The target is a bacterial Ig-like domain-containing protein, used here with this sequence: MASCKVYVNVMAEFTKDGRLLPRSFIWKDGQVYEIQRVTDVRRAASLKAGGVGIRYTCIVNGRESHLFYEDNNMWFVEER

The starting antibody Fv is: VH: EVTLKESGPALVKPTQTLTLTCTFSGFSEDAIFYTAGWIRQPPGKALEWLANIQDNDSKDYNPSLKNRLTISKDTSKNQVVLTMTNMDPVDTATYYCARGSLGESLVWGQGTMVTVSS VL: DIQMTQSPSSLSASVGDRVTITCLASEDISIVLAWYQQKPGKAPKLLIYAASSLESGVPSRFSGSGSGTDYTLTISSLQPEDFATYYCQQGYSKHLTFGGGTKVEIK

This is the structural model for those sequences.
């Protein structure tokens, strides 16, 4: 079953205590979405898109979403 | 397979209120949030953004038209509604709805032509 | 509000030509810019988002570049099906704005 990665531009913070936290991203609708907070960070496989990376569980507009960070410094969201 | 369909009158008389409905279908139940909006295009002219609404009910309006526009949604019917008061012949245009949702493609409706004349 | 100044307003070119369309934003929009193609009687079609990201299914002859206030859409080898009007659109602010459009005519 073909999985679809949608690579997105992410504005991220490299904190002075050594964390990488996504802060906002640009979606295909031409808008910037602010990440209210990151509630979980773990190494995970993208079950729908394939590949392995770091999964960030983000609160955006009061709802959970997943943003994936790969070792090549690229970020993607799964598209159905 | 996400689709949008605009519905409303093709002809409106000056001073009347236009009500347009955008109905969504085929989107994923896993969609986290969406932004839906309305854009119009007078014949032979550029695109003009009118209003946006997010699923958390946040709304933004084109400031030049803000006094005439109301956007709302009915999540149980998968609908977004635009109301525009005091229509004038210069408001004759094709009206489009569009929806962006994280993890889904950006989708535009086919548009509906609204003519304002007596 | 952020004004988008798109140029040229129209152009004529031959099949195979390289075509460049520019958009200037009145203030920094930090790559939050999309390009749309519109053919007569049809809804706009997204080509590029985030200034340089190509939408799925869009031919690779389309590319976008730019940062800050200056953005460019390039068609590397114009094809007959590229006859259309092109619009840029910023989404950096809550009040979305479109450029005035560029009509591309094929000689």
């Amino acid at each position: 079953m073909a999985s679809c990665k949608v690579y997105v531009n992410v504005m991220a913070e490299f904190t002075k205590d050594g964390r990488l936290l996504p802060r906002s991203f640009i979606w295909k609708d031409g808008q910037v979405y602010e990440i209210q907070r990151v509630t979980d960070v773990r190494r995970a496989a993208s079950l729908k898109a394939g590949g392995v990376g770091i999964r960030y569980t983000c609160i955006v507009n009061g709802r959970e979403s997943h943003l994936f960070y790969e070792d090549n410094n690229m970020w993607f969201v799964e598209e159905r | 397979e996400v689709t949008l369909k605009e519905s409303g009158p093709a002809l409106v008389k000056p001073t009347q209120t236009l009500t347009l409905t955008c109905t969504f279908s085929g989107f994923s139940e896993d969609a986290i949030f969406y932004t839906a909006g309305w854009i119009r295009q007078p014949p032979g002219k550029a695109l003009e953004w009118l209003a946006n609404i997010q699923d958390n009910d946040s709304k933004d309006y084109n400031p030049s038209l803000k006094n005439r526009l109301t956007i709302s949604k009915d999540t149980s019917k998968n609908q977004v509604v635009l109301t525009m008061t005091n229509m004038d012949p210069v408001d004759t245009a094709t009206y489009y709805c569009a929806r962006g949702s994280l993890g889904e493609s950006l989708v535009w409706g086919q548009g509906t032509m609204v003519t304002v004349s007596s | 509000d952020i004004q988008m100044t798109q140029s040229p307003s129209s152009l004529s070119a031959s099949v195979g030509d390289r075509v460049t369309i520019t958009c200037l934003a009145s203030e920094d929009i930090s790559i939050v810019l999309a390009w749309y193609q519109q053919k007569p009687g049809k809804a706009p079609k997204l080509l590029i988002y985030a200034a340089s990201s190509l939408e799925s299914g869009v031919p690779s002859r389309f590319s976008g570049s730019g940062s800050g206030t200056d953005y460019t859409l390039t068609i590397s080898s114009l094809q007959p099906e590229d006859f259309a009007t092109y619009y840029c659109q910023q989404g950096y602010s809550k009040h979305l704005t479109f450029g005035g459009g560029t009509k591309v005519e094929i000689k």

Every structure and every change in binding described here comes from computation, and none has been measured.

The first design makes the edit H:G103R in CDR-H3 (H: and L: mark the binder's heavy and light chains, each numbered sequentially, and residues without a prefix belong to the target). The starting Fv cannot be placed reliably on the target, so this glycine has no known partners. Incorporating H:G103R is predicted to reduce affinity, and the starting Fv remains the parent sequence, the best so far and the one to be edited next. Arginine brings bulk and positive charge to a flexible spot, but the placement is still uncertain and no contact explains the loss.

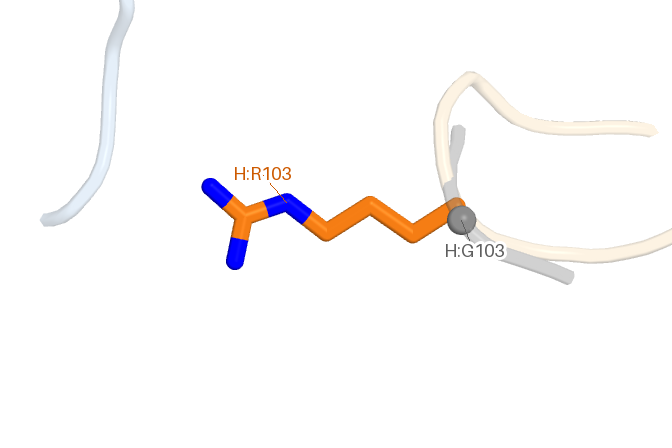
H:G103R with the old binder laid onto the new pose and no target residue near enough to draw; close-ups show the old side chain in gray, the new in orange and any target residues in blue. Only one of the repeated predictions is pictured each time, with dashes for its possible hydrogen bonds; the text counts only contacts that most of the models share.

One position along, H:E104V trades an acidic side chain, also without assignable contacts, for a small, branched, nonpolar one. In the model, the H:E104V change seems to hurt. No dependable binding mode emerges, so we cannot tell whether the lost charge or the new shape is responsible.

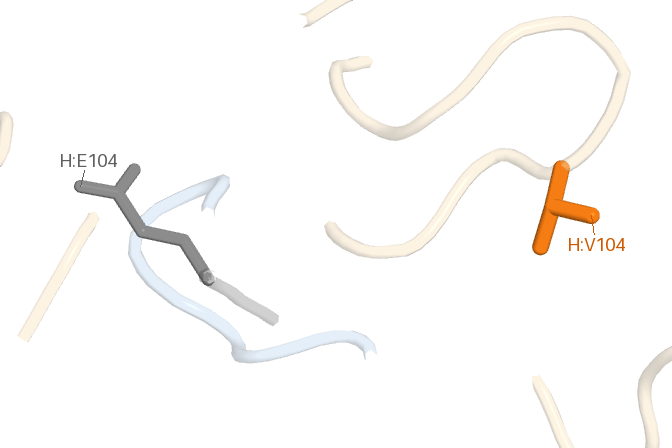
H:E104V, with the old binder overlaid on the new pose and no target residue within drawing range.

In CDR-L3, L:Q89K replaces a neutral amide, whose partners are likewise unknown, with a longer, positively charged side chain. Carrying L:Q89K, the binder is expected to attach to the target less firmly. The complex remains too uncertain to supply a reason.

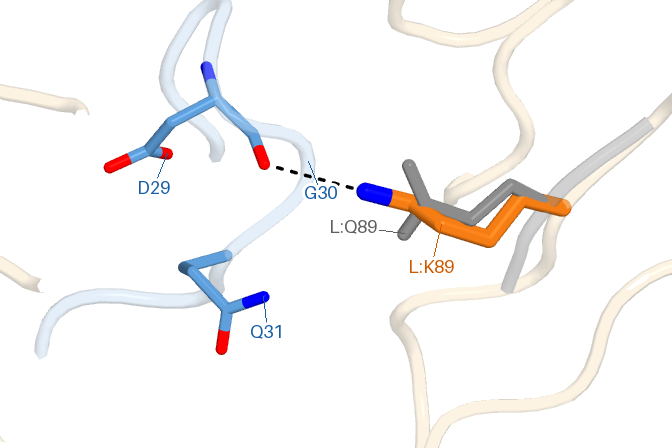
L:Q89K, shown with target residues D29, G30 and Q31.

Back in CDR-H3, H:G103S gives the glycine, still with no defined contacts, a small polar side chain. Relative to the parent sequence, H:G103S seems to disfavor complex formation in the prediction. Again there is no trustworthy structure to read. Since serine and arginine both lose despite their different sizes and charges, the position may depend on backbone shapes that glycine adopts most easily.

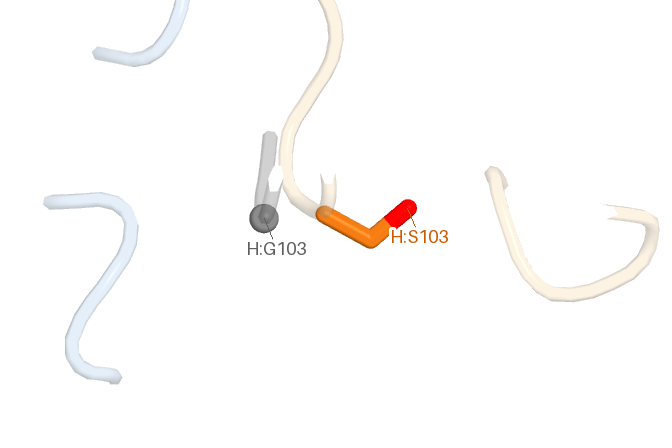
H:G103S, with the old binder superimposed on the new pose and no target residue close enough to show.

The edit L:V32W puts a large aromatic ring in CDR-L1, in place of a valine whose neighbors on the target cannot be assigned. Incorporating L:V32W is predicted to lower affinity. Tryptophan offers more surface to bury, but that helps only where there is a matching space, and the unresolved placement leaves the cause of this loss open.

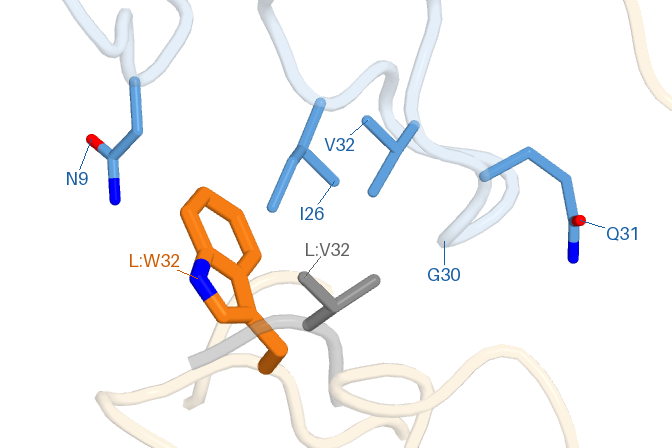
L:V32W, shown with target residues N9, I26, G30, Q31 and V32.

The edit H:S105G removes the side chain of a CDR-H3 serine that has no established partners. The H:S105G change seems to help predicted binding greatly, and this design becomes the parent sequence. The Fv now takes a well-defined position on the target, with the backbone of H:G105 hydrogen bonded to E79. Glycine probably lets the loop bend or approach in a way that serine discourages. Notice that removing atoms can improve an interface when the useful partner is the backbone itself.

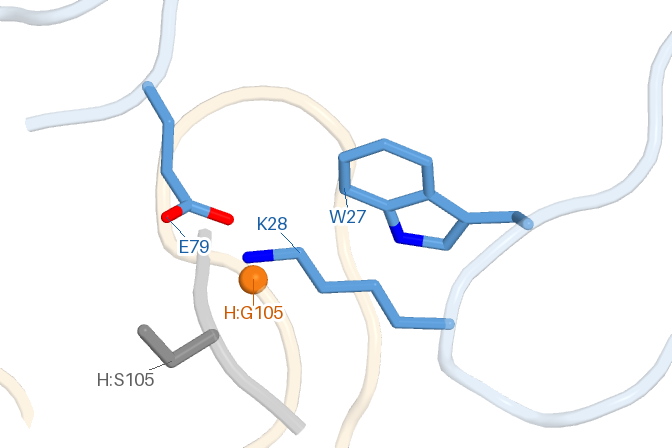
H:S105G, shown with target residues W27, K28 and E79.

In CDR-H2, H:Q54F replaces a glutamine that hydrogen bonds to N61 in a target loop. Carrying H:Q54F, the binder is expected to attach about as firmly as before, and the edit is not kept. The phenylalanine rests against the target's Y33 instead, while L:Q89 gains a hydrogen bond to the backbone of G30. This looks like an even trade, with the new contacts making up for the lost bond to N61.

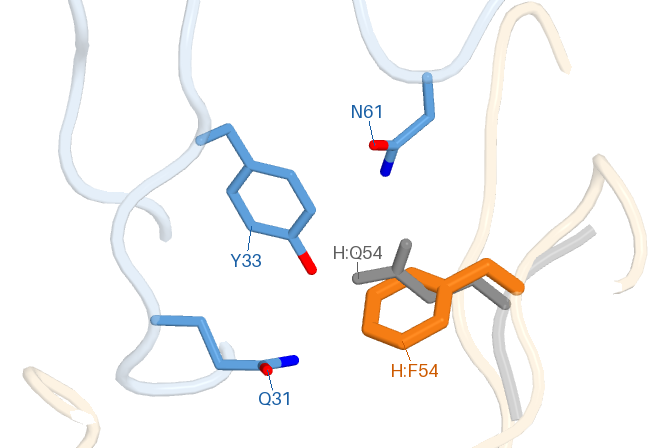
H:Q54F, shown with target residues Q31, Y33 and N61.

The edit L:G91H adds a ring to a CDR-L3 glycine whose backbone hydrogen bonds to the backbone of G30. Relative to the parent sequence, L:G91H is predicted to disfavor complex formation. The histidine lies against Q31, the backbone bond is gone, and the Fv shifts on the target. H:T35 gives up its hydrogen bond to Y33 to bond and pack with Q31, and the backbone of H:S101 bonds to D29, but H:F33 loses F25 and V60. The close backbone approach probably leaves little room for histidine, so an edit in the light chain ends up costing contacts in the heavy chain.

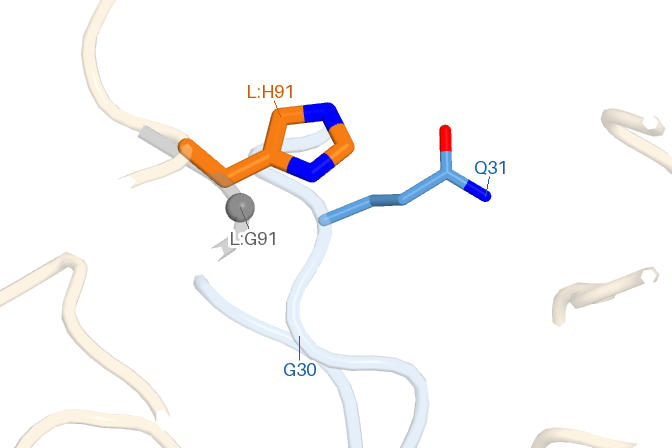
L:G91H, shown with target residues G30 and Q31.

In CDR-H1, H:Y34S shrinks a tyrosine that makes no consistent contact with the target. The H:Y34S change seems to do essentially nothing to computed binding, so the parent sequence stays. Serine finds no regular partner either. A large aromatic residue in a CDR can look important from sequence alone, yet this ring appears dispensable.

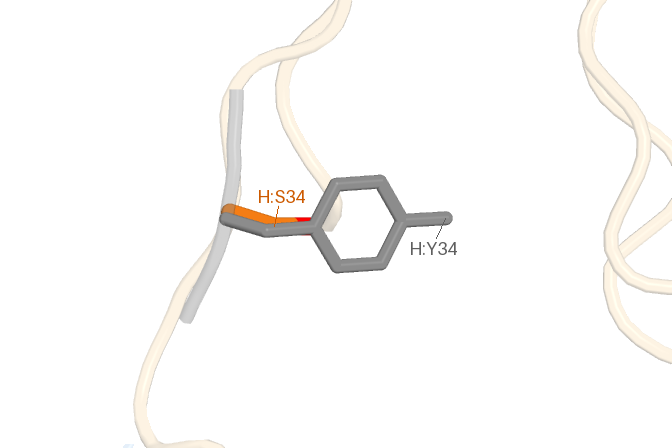
H:Y34S, with no target residue near enough to be drawn.

Next door, H:F33E puts a carboxylate in place of a ring that nestles among the target's F25, Y33, V60 and R63. Carrying H:F33E, the binder is predicted to hold the target less firmly. Glutamate still lies against R63 and adds a hydrogen bond to S65, but no longer engages F25, Y33 or V60. Those side chains form a largely hydrophobic patch, and a new polar bond apparently cannot repay the loss of the ring that covered it.

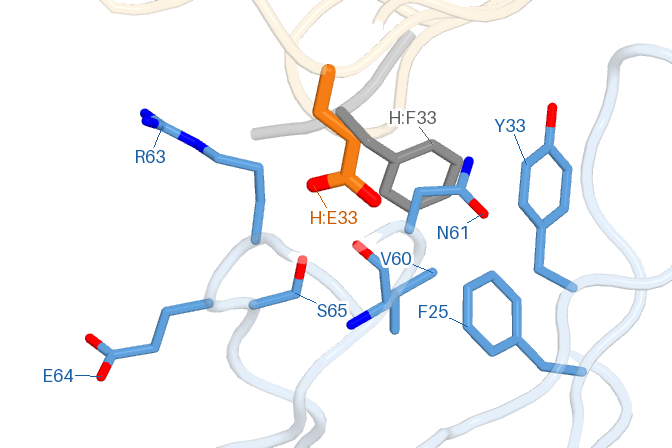
H:F33E, shown with target residues F25, Y33, V60, N61, R63, E64 and S65.

In CDR-L2, L:A50R swaps an alanine that sits against I26 for a long, charged arginine. Relative to the parent sequence, L:A50R seems to strongly disfavor the modelled complex. The Fv can no longer be positioned with confidence, so there are no new contacts to interpret. A plausible reading is that a methyl group suits the space beside the nonpolar I26, whereas arginine cannot fit there without upsetting the whole arrangement.

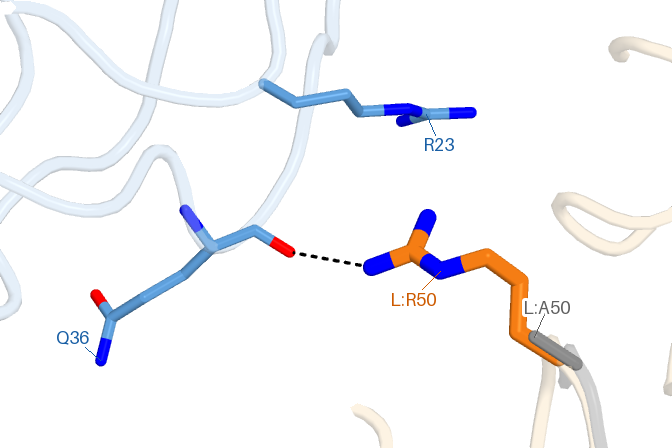
L:A50R, with the old binder laid onto the new pose and target residues R23 and Q36 drawn.

The edit H:G26R changes a CDR-H1 glycine that only grazes R80. Incorporating H:G26R is predicted to leave affinity about the same, and it is not carried forward. The arginine has no lasting contact with the target, although nearby H:D30 now packs against R80 and forms a salt bridge with it. The position probably tolerates a large side chain because it lies at the rim of the interface. The contacts do not explain why the added salt bridge brings no net gain.

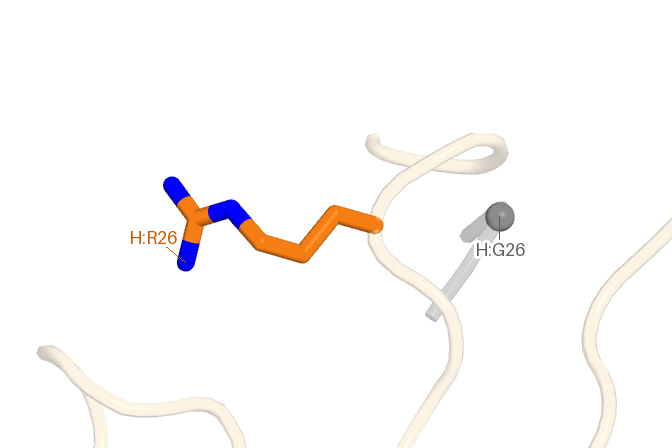
H:G26R, with the old binder overlaid on the new pose and no target residue close enough to appear.

Also in CDR-H1, H:I32E puts a negative charge in place of an isoleucine that brushes R63 and E64. The H:I32E change seems to help in the model, and it joins H:S105G in the parent sequence. The glutamate forms a salt bridge with R80. Elsewhere, H:N52 gains a hydrogen bond to Q31 and L:Q89 gains one to the backbone of G30. The likely benefit is that an underused nonpolar side chain in charged surroundings becomes a partner for arginine. Compare H:F33E, where the same amino acid, one position away, displaces a ring that is already well packed.

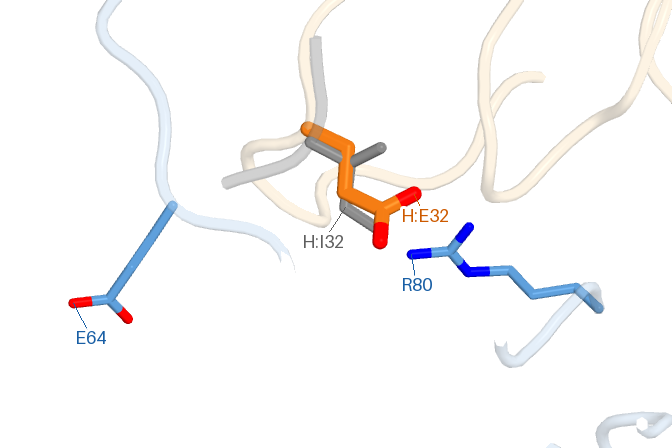
H:I32E, shown with target residues E64 and R80.

In CDR-H3, H:G100S adds a hydroxyl-bearing side chain to a glycine that makes only glancing contact with D29. Carrying H:G100S, the binder is expected to attach more firmly, and this edit also enters the parent sequence. The serine fits against D29 and hydrogen bonds to it. The light chain gains hydrogen bonds to the target backbone too, from L:Y49 to Y7 and from L:Q89 to D29. Serine seems just long enough to close a small gap, and its hydroxyl is a natural donor for an aspartate.

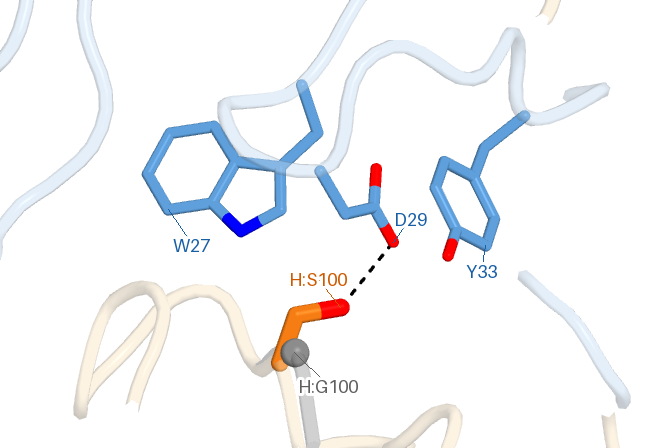
H:G100S, shown with target residues W27, D29 and Y33.

The edit H:T35W enlarges a CDR-H1 threonine that hydrogen bonds to the target's Y33. Relative to the parent sequence, H:T35W is computed to disfavor complex formation by a wide margin. The tryptophan hydrogen bonds to D29 and Y33 and presses against D29 and Q31. In addition, H:E32 packs and forms a salt bridge with R63, and H:Y34 reaches W27. However, H:F33 comes away from Y33, V60 and N61. The bulky ring probably pries the phenylalanine off much of its patch, at a cost the new interactions cannot cover. An edited residue can look well connected in a poorer design, so always check what its neighbors give up.

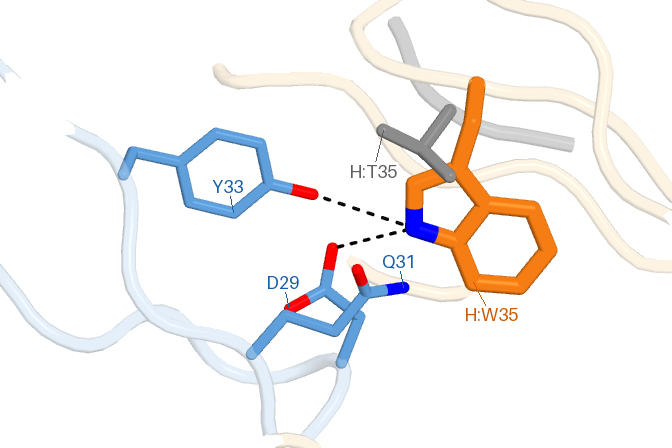
H:T35W, shown with target residues D29, Q31 and Y33.

The edit H:G105S restores the original serine in CDR-H3, where the glycine backbone hydrogen bonds to E79. Incorporating H:G105S is predicted to reduce affinity, so glycine stays. The serine lacks the E79 bond and merely skims K28, while H:L106 loses its packing with K28 and L:Y49 its bond to the Y7 backbone. New contacts from H:E32 to S65 and R80, and from H:S101 to R80, apparently do not compensate. The Fv keeps a defined position this time, perhaps held by H:E32 and H:S100, but the reversal supports the idea that this loop fits best with glycine here.

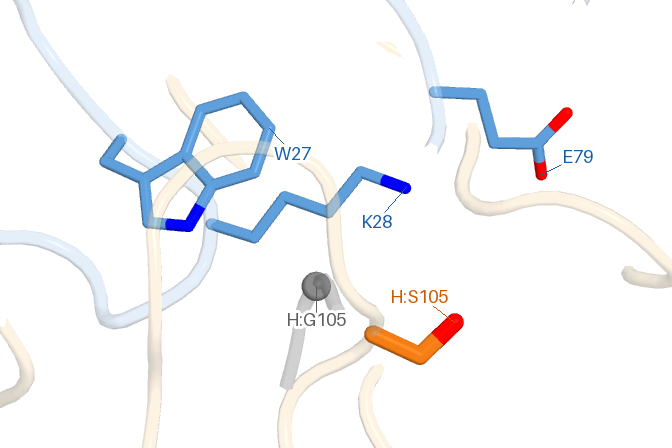
H:G105S, shown with target residues W27, K28 and E79.

In the light-chain framework, L:Y49D replaces a tyrosine that lies along K28 and hydrogen bonds to the backbone of Y7. The L:Y49D change seems to hurt predicted binding. Aspartate still touches K28, but forms no salt bridge with it and loses the bond to Y7. Nearby, L:A50 packs against N9 and L:S53 hydrogen bonds to it. Tyrosine probably works through its size and reach, with the ring supporting the lysine's hydrocarbon chain while the hydroxyl extends to the backbone beyond. An opposite charge alone does not seem to replace that fit.

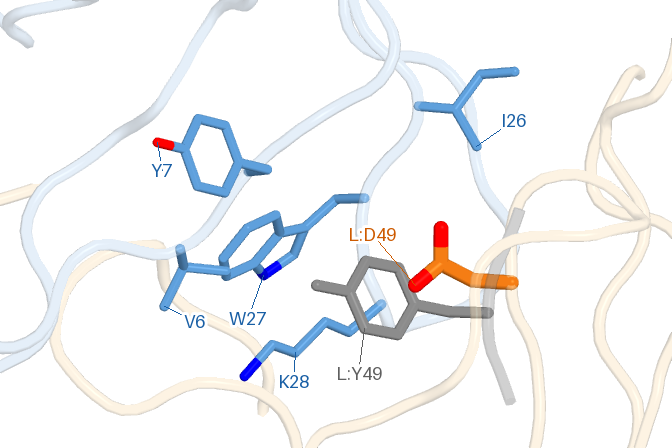
L:Y49D, shown with target residues V6, Y7, I26, W27 and K28.

The best design overall carries H:I32E, H:G100S and H:S105G. It is predicted to bind far better than the starting Fv, with a confidently modelled interface, and its sequence is: VH: EVTLKESGPALVKPTQTLTLTCTFSGFSEDAEFYTAGWIRQPPGKALEWLANIQDNDSKDYNPSLKNRLTISKDTSKNQVVLTMTNMDPVDTATYYCARSSLGEGLVWGQGTMVTVSS VL: DIQMTQSPSSLSASVGDRVTITCLASEDISIVLAWYQQKPGKAPKLLIYAASSLESGVPSRFSGSGSGTDYTLTISSLQPEDFATYYCQQGYSKHLTFGGGTKVEIK

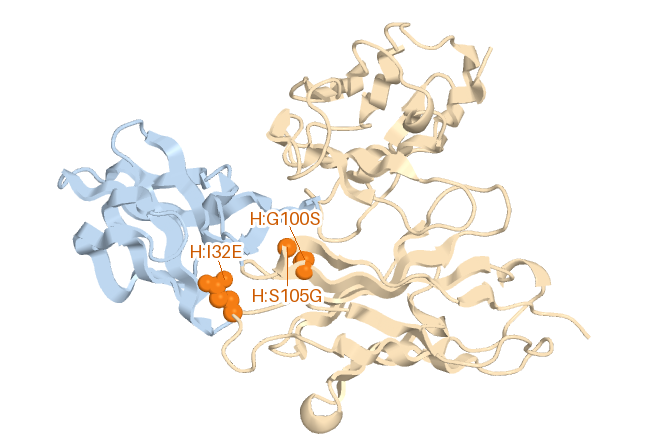
The whole final complex, with the target in pale blue, the binder in pale orange and the side chains that differ from the start as orange spheres.

The predictions favor a binder that grips the target's strands and connecting loop from F25 to Y33 with both chains. On the heavy chain, they favor an aromatic ring at H:F33 against F25, Y33 and V60, and the best design adds the nonpolar H:L102 against F25 and W27. Small hydroxyl side chains suit H:T35 and H:S100, which bond to Y33 and D29 respectively. Acidic residues meet the target's arginines, H:E32 pairing with R80 and the untested H:D55 with R63. Glycine is favored where the binder's backbone makes the bond: H:G103 to R80, H:G105 to E79 and L:G91 to G30.

On the light chain, the predictions favor compact nonpolar residues at L:V32 and L:A50 beside I26, and a neutral amide at L:Q89 for the backbone of D29 and G30. They also favor tyrosine at L:Y49, which surrounds K28 together with L:L46, H:L106 and the salt-bridging L:E55. H:G26, H:Y34 and H:Q54 each tolerate the one replacement tried. The changes to avoid, according to the model, are side chains on the backbone-bonding glycines, bulk at H:T35, L:V32 or L:A50, charge in place of H:F33, L:Y49 or L:Q89, and edits that gain contacts while pulling H:F33 off its hydrophobic patch.